# Changing a minibinder against an MmcB-related DNA repair protein

The target was the DNA repair protein MmcB-related protein from Alphaproteobacteria.

Target sequence: MDEDDPLSHATSDGRQSPIAAAVQRGVCRLLIHMGYMPLTELGLKTGRRVDVAAINGKGEILIMEIKSSLADFRVDQKWPEYLDYCDRFFFAVPPDFPLDILPNDVGVGLIAADKFGAEVLREPETDKLSAPRRKAVTLLFARAAASRVHRALDPGVTALLGTTDEETS

Starting binder sequence: SKKRLLTIIENFLITLLVHKKAFEHYGLMFESIIKNPDTPFEIVKDVVEDYFEFLEAVKQSVKDFKKQVKEELKRSQ

A model of the two together, with the target as the first chain:
């Protein structure tokens, strides 16, 4: 019960809360069980960053946005943009989140999760990506994944990879 | 009120569903460890300790549910 962790609360940009981190962990476990490989914080060409993106062996793409509180949801006006970058979209929330606040009439799915697991509460509609968009998102995913693996293997290269990748050259 | 009690029950049901998936996942992890006896001890230890933490979370969720139900039944009298 260390409610007074000032580092987790003090970030002005609203970086991931402990609740959001727990939901993320459970969601990623579910995704792996479903045959999807997840990446957190995947950057899109639009400059937006999704909380979790995942891809399976058939190239089907999921995006999941974590909402740990009502405040998270109410300030986020960008999530509809992500619908154009995935075949299926979910909100992922802790089990005690007020579910009736989330959009229910636009084909979005719903996952409840804690640190240890997750369950699909509502299946999304499938809105298949066009072939060009699928290729672009798949390449973004692959390059992000390769970059993160290499940063872990050779942290000294990380500064060069981050600079080169951000310059889009 | 009845509406508040039903909300408490609904939230607990969602927690139970999430925990059911977690139990299934741990079952698969233990099965993998048994099938792969060369799994490093540290990995086996980490999975077991993680499972114990999960069991404590299950116990706490039941305790919280029981408390919330008792409080709401008192309020409704």
């Amino acid at each position: 019960m260390d409610e007074d962790d000032p580092l987790s609360h003090a970030t002005s940009d609203g970086r991931q809360s402990p609740i959001a981190a727990a939901v993320q962990r459970g969601v990623c476990r579910l995704l792996i069980h479903m045959g999807y490989m997840p990446l957190t914080e995947l950057g899109l060409k639009t400059g937006r960053r999704v909380d979790v993106a995942a891809i399976n062996g058939k190239g089907e793409i999921l995006i999941m946005e974590i909402k740990s509180s009502l405040a998270d949801f109410r300030v986020d006006q960008k999530w509809p943009e992500y619908l154009d970058y995935c075949d299926r979209f979910f909100f992922a929330v802790p089990p005690d989140f007020p579910l009736d606040i989330l959009p229910n009439d636009v084909g979005v799915g719903l996952i409840a999760a804690d640190k240890f697991g997750a369950e699909v509460l509502r299946e999304p509609e499938t809105d298949k990506l066009s072939a060009p968009r699928r290729k672009a998102v798949t390449l973004l995913f692959a390059r992000a994944a390769a970059s993160r693996v290499h940063r872990a293997l050779d942290p000294g290269v990380t500064a060069l990879l981050g600079t080169t990748d951000e310059e889009t050259s | 009120s009845k509406k508040r009690l039903l909300t408490i029950i609904e939230n607990f049901l969602i927690t139970l569903l999430v925990h059911k998936k977690a139990f299934e996942h741990y079952g698969l992890m233990f099965e993998s460890i048994i099938k792969n006896p060369d799994t490093p001890f540290e990995i086996v230890k980490d999975v077991v300790e993680d499972y114990f933490e999960f069991l404590e979370a299950v116990k706490q969720s039941v305790k919280d549910f029981k408390k919330q139900v008792k409080e709401e039944l008192k309020r409704s009298q």

All structures and outcomes here were predicted by computer, and none was tested experimentally.

## Mutant 1: V48I

The predicted effect of V48I on binding, judged against the starting sequence, was neutral. Neither valine nor isoleucine at this helix 2 position made steady contact with the target. Binder K21 gained a contact with target L30, but the starting design remained the parent sequence.

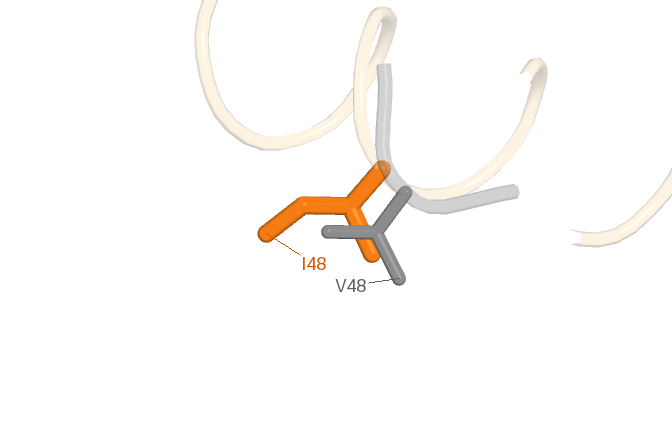
V48I, with the old side chain gray and the new one orange; target residues, blue in other close-ups, are too distant to appear. These views use one predicted model apiece and draw its polar contacts as dashes; the text counts only contacts that most of the models share.

## Mutant 2: D50K+F54S

The binder bearing D50K+F54S was predicted to engage the target far less tightly than the parent sequence, and was discarded. On helix 2, D50 had formed salt bridges with target R25 and R29, while F54 lay against target F116. The mutant could not be placed reliably, but a lysine facing arginines and the loss of an aromatic ring were both plausible costs.

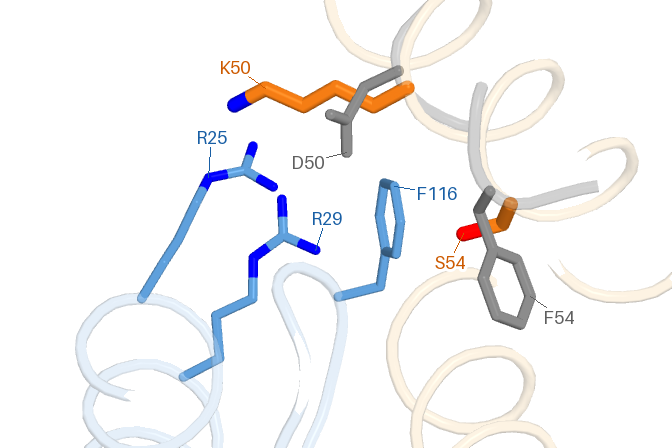
D50K+F54S laid onto the parent's pose, beside target R25, R29 and F116.

## Mutant 3: V18A+M29I+D50E

The binder bearing V18A+M29I+D50E underperformed the parent sequence in the predictions and was dropped. On helix 1, V18 had nestled against target A112, A113, D114 and G117, whereas alanine touched only A118. Binder I29 lost methionine's faint contact with target R29, and binder E50 preserved the salt bridges. Reduced packing at position 18 was a possible cause, though not tested separately.

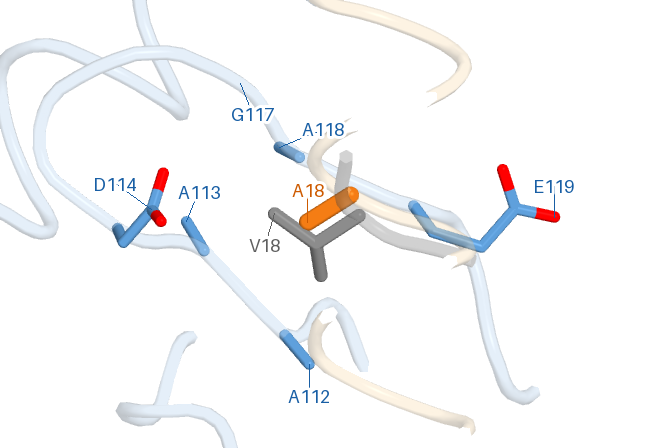
V18A beside target A112, A113, D114, G117 and A118.

## Mutant 4: A22L+D50P

The A22L+D50P mutant was one to drop, with far worse predicted binding. Binder A22, on helix 1, had rested against target F116, and binder D50 had paired with the target's arginines. No reliable pose emerged. Leucine may have crowded the interface, while proline removed the negative charge and may have distorted helix 2.

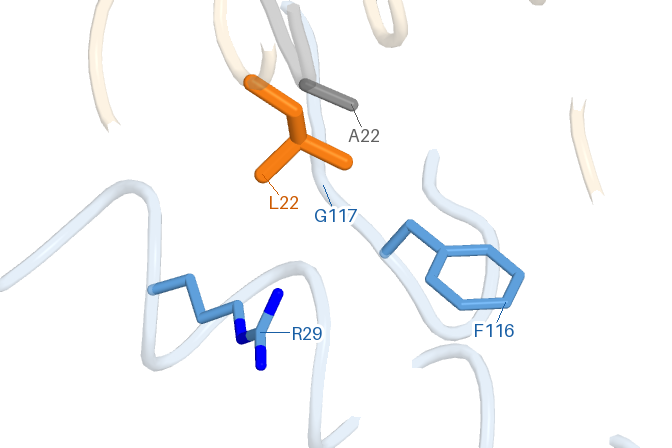
A22L beside target R29, F116 and G117.

## Mutant 5: N11H

The predicted effect of N11H on binding was an improvement over the parent sequence. On helix 1, asparagine had only grazed target P95, whereas histidine settled against target D96. Its larger ring probably reached this loop more effectively. The change was carried forward.

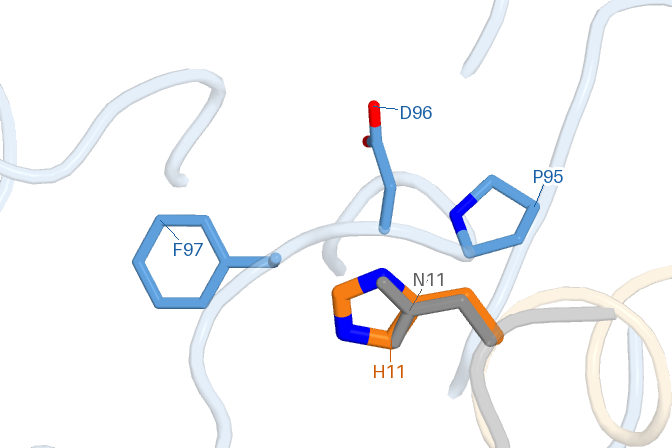
N11H beside target P95, D96 and F97.

## Mutant 6: L13E+K21R

The binder bearing L13E+K21R was predicted to hold the target more tightly than the parent sequence, and replaced it. On helix 1, R21 kept lysine's salt bridge with target E119 and also reached target L30, while position 13 had no steady contact before or after. Binder H19 lost its hydrogen bond to target D114. Arginine's broad, charged tip may have suited the site, although a contribution from L13E could not be excluded.

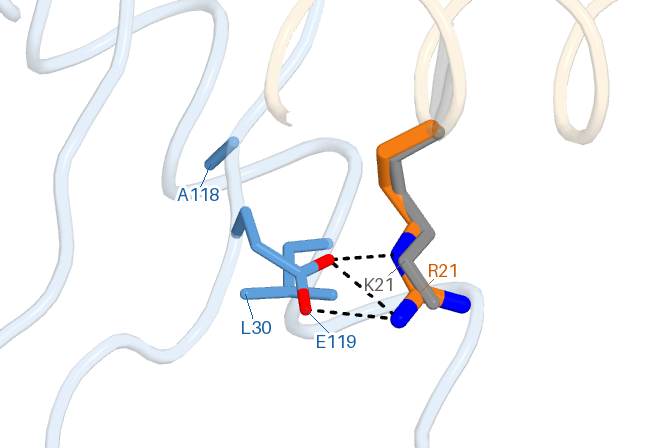
K21R beside target L30, A118 and E119.

## Mutant 7: D50E

In the predictions, the binder bearing D50E performed like the parent sequence, which was retained. Glutamate maintained the salt bridges with target R25 and R29, suggesting that charge mattered more than length. This also pointed toward V18A or M29I as the liability in mutant 3.

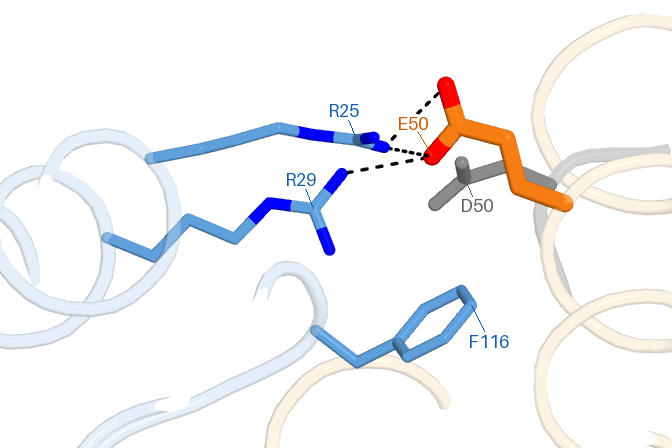
D50E beside target R25, R29 and F116.

## Mutant 8: H19Q+A22P+Y26Q

The H19Q+A22P+Y26Q mutant was rejected, with much weaker computed binding. Binder Q26 lost tyrosine's hydrogen bond to target R29, and position 19 still only brushed target D114. Binder P22 contacted target F116 and G117, but proline lacks the backbone hydrogen-bond donor that a helix uses, so it may have disrupted helix 1.

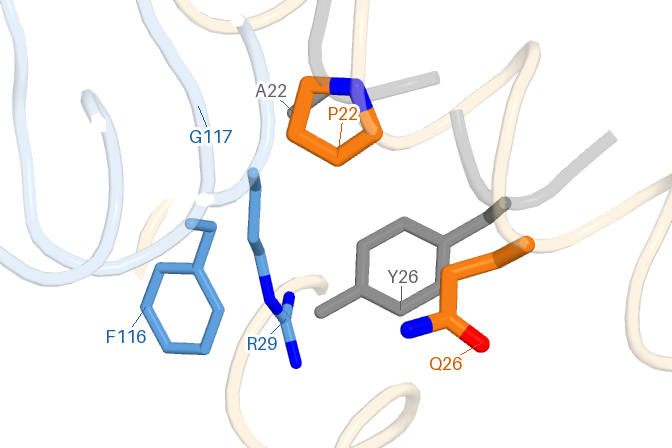
A22P+Y26Q beside target R29, F116 and G117.

## Mutant 9: A57S

Judged against the parent sequence, A57S had a neutral effect on modelled binding and was not adopted. Serine on helix 2 lay against target F116 as alanine had, so either small side chain appeared to fit.

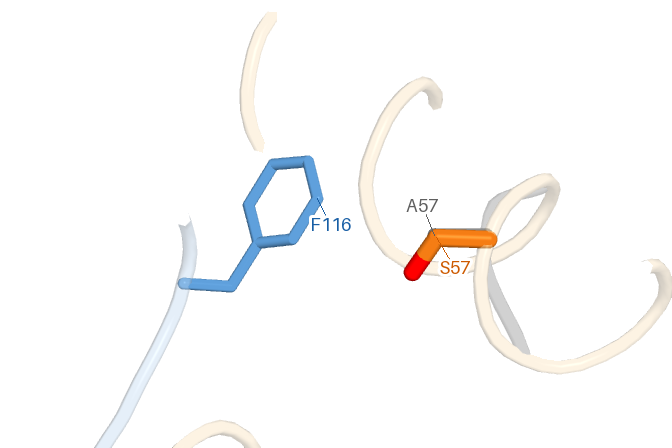
A57S beside target F116.

## Mutant 10: Y26F+S76I

The binder bearing Y26F+S76I was predicted to engage the target about as tightly as the parent sequence, which stayed in place. Without tyrosine's hydroxyl, binder F26 lost the hydrogen bond to target R29, but its ring met target F116, perhaps compensating. Position 76, near the end of helix 2, made no lasting contact either way.

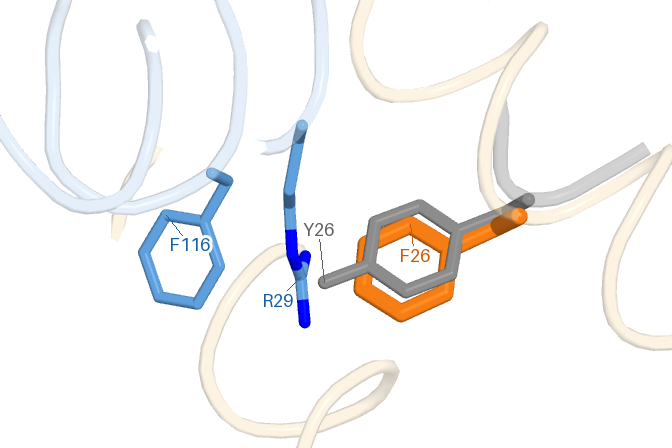
Y26F beside target R29 and F116.

## Mutant 11: H25T+Y26I

The binder bearing H25T+Y26I matched the parent sequence in predicted performance and was set aside. Binder H25 had touched target R29, L30 and H33, of which threonine kept only R29. Binder I26 merely skimmed that arginine. A new contact between binder D50 and target F116 appeared, but the contacts did not clearly explain why the losses were tolerated.

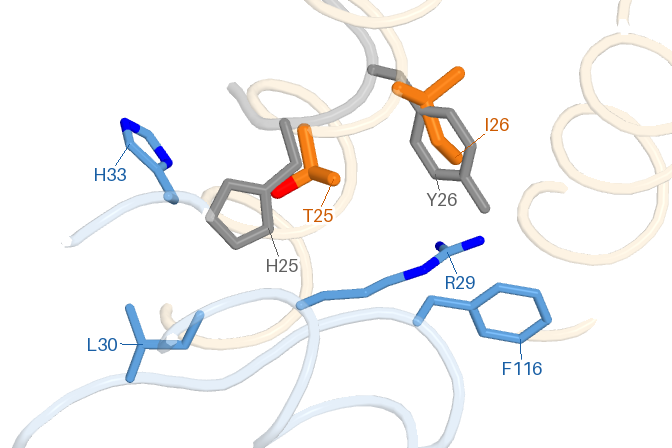
H25T+Y26I beside target R29, L30, H33 and F116.

## Mutant 12: V18K+H25W

The V18K+H25W mutant was one to discard, with worse predicted binding. Binder K18 formed a salt bridge with target D114 but lost valine's contacts with A112 and G117. Binder W25 stayed on target R29 and exchanged L30 and H33 for I32. Either larger side chain may have fitted poorly enough to outweigh the new charge pair.

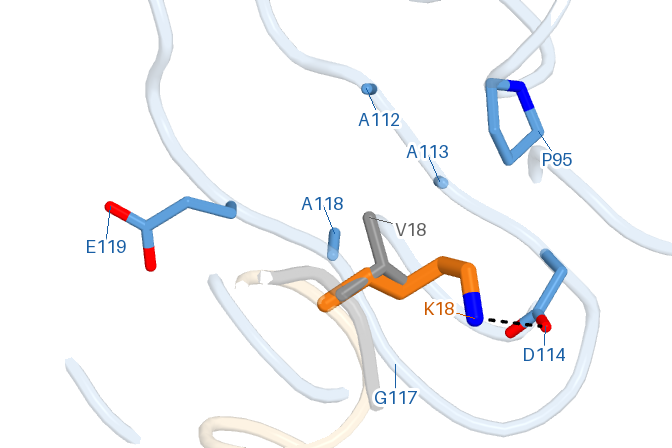
V18K beside target P95, A112, A113, D114 and G117.

## Mutant 13: H25I+L28S+A57S

The computed effect of H25I+L28S+A57S on binding was an improvement, and this mutant became the parent sequence. On helix 1, S28 formed a hydrogen bond with target H33, which leucine had scarcely reached, while I25 lay against target R29 and H33. Binder S57 remained on target F116, now joined by binder Y26. Because A57S alone had been neutral, the gain probably involved one or both helix 1 changes.

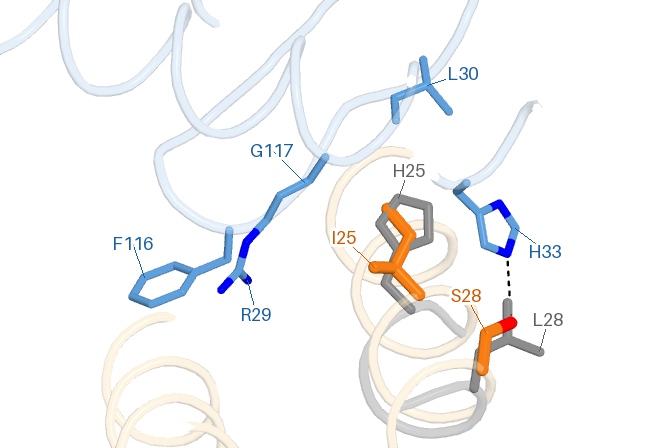
H25I+L28S beside target R29, L30, H33 and F116.

## Mutant 14: R21V+F54K

The binder bearing R21V+F54K was expected to engage the target less tightly than the parent sequence, and was dropped. Binder V21 lost the salt bridge with target E119 and the contact with L30. Binder K54 still touched target F116 and paired with D114, which apparently did not make up for losing the arginine, the aromatic ring or both.

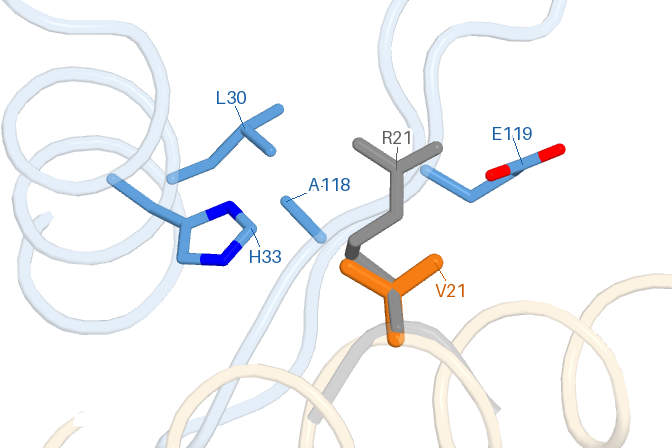
R21V beside target L30, A118 and E119.

## Mutant 15: L17F+E24Q+F54R

The binder bearing L17F+E24Q+F54R fell far short of the parent sequence in the predictions and was rejected. On helix 1, F17 made fuller contact with target E119 than leucine had, and position 24 still only grazed target H33. Binder R54 lay against target F116 and formed a salt bridge with D114. As with mutant 14, binder V18 lost contact with target G117, hinting that a positive side chain at 54 disturbed the fit, though neither mutant isolated it.

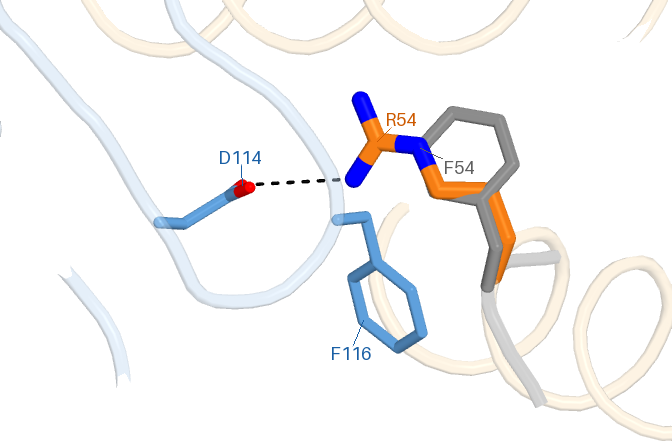
F54R beside target D114 and F116.

## The resulting design

The best design was mutant 13, carrying N11H+L13E+K21R+H25I+L28S+A57S. It had a confidently modelled interface and was predicted to bind far better than the starting binder.

Final sequence: SKKRLLTIIEHFEITLLVHKRAFEIYGSMFESIIKNPDTPFEIVKDVVEDYFEFLESVKQSVKDFKKQVKEELKRSQ

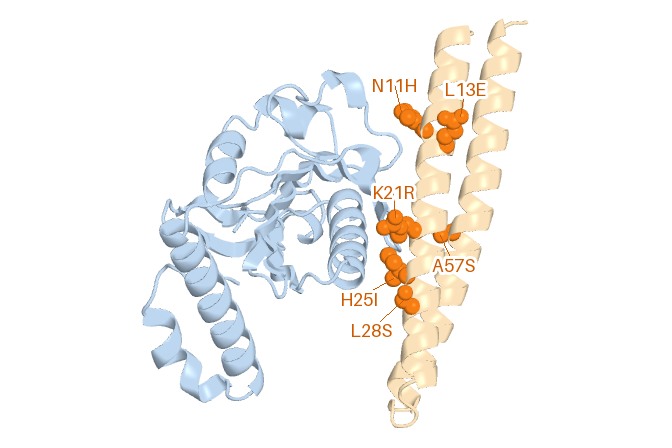
The final complex, with the target pale blue, the binder pale orange and side chains differing from the start as orange spheres.

## What this target wanted from a binder

Along helix 1, the predictions favored histidine at 11 against target D96, a compact valine at 18 against target A112, A113 and G117, and arginine at 21 paired with target E119. They also favored isoleucine at 25 together with a hydrogen-bonding serine at 28, both facing target H33. Of these preferences, only histidine 11 was tested alone.

On helix 2, either acidic residue at 50 suited target R25 and R29, while the unchanged E53 paired with target K115. Target F116 was surrounded by small binder residues at 22 and 57 and aromatic ones at 26 and 54, although position 26 also tolerated isoleucine.

The predictions disfavored combinations that put proline within a helix, removed the charge at 21 or 50, or replaced binder V18 or F54, even when these gained a salt bridge to target D114.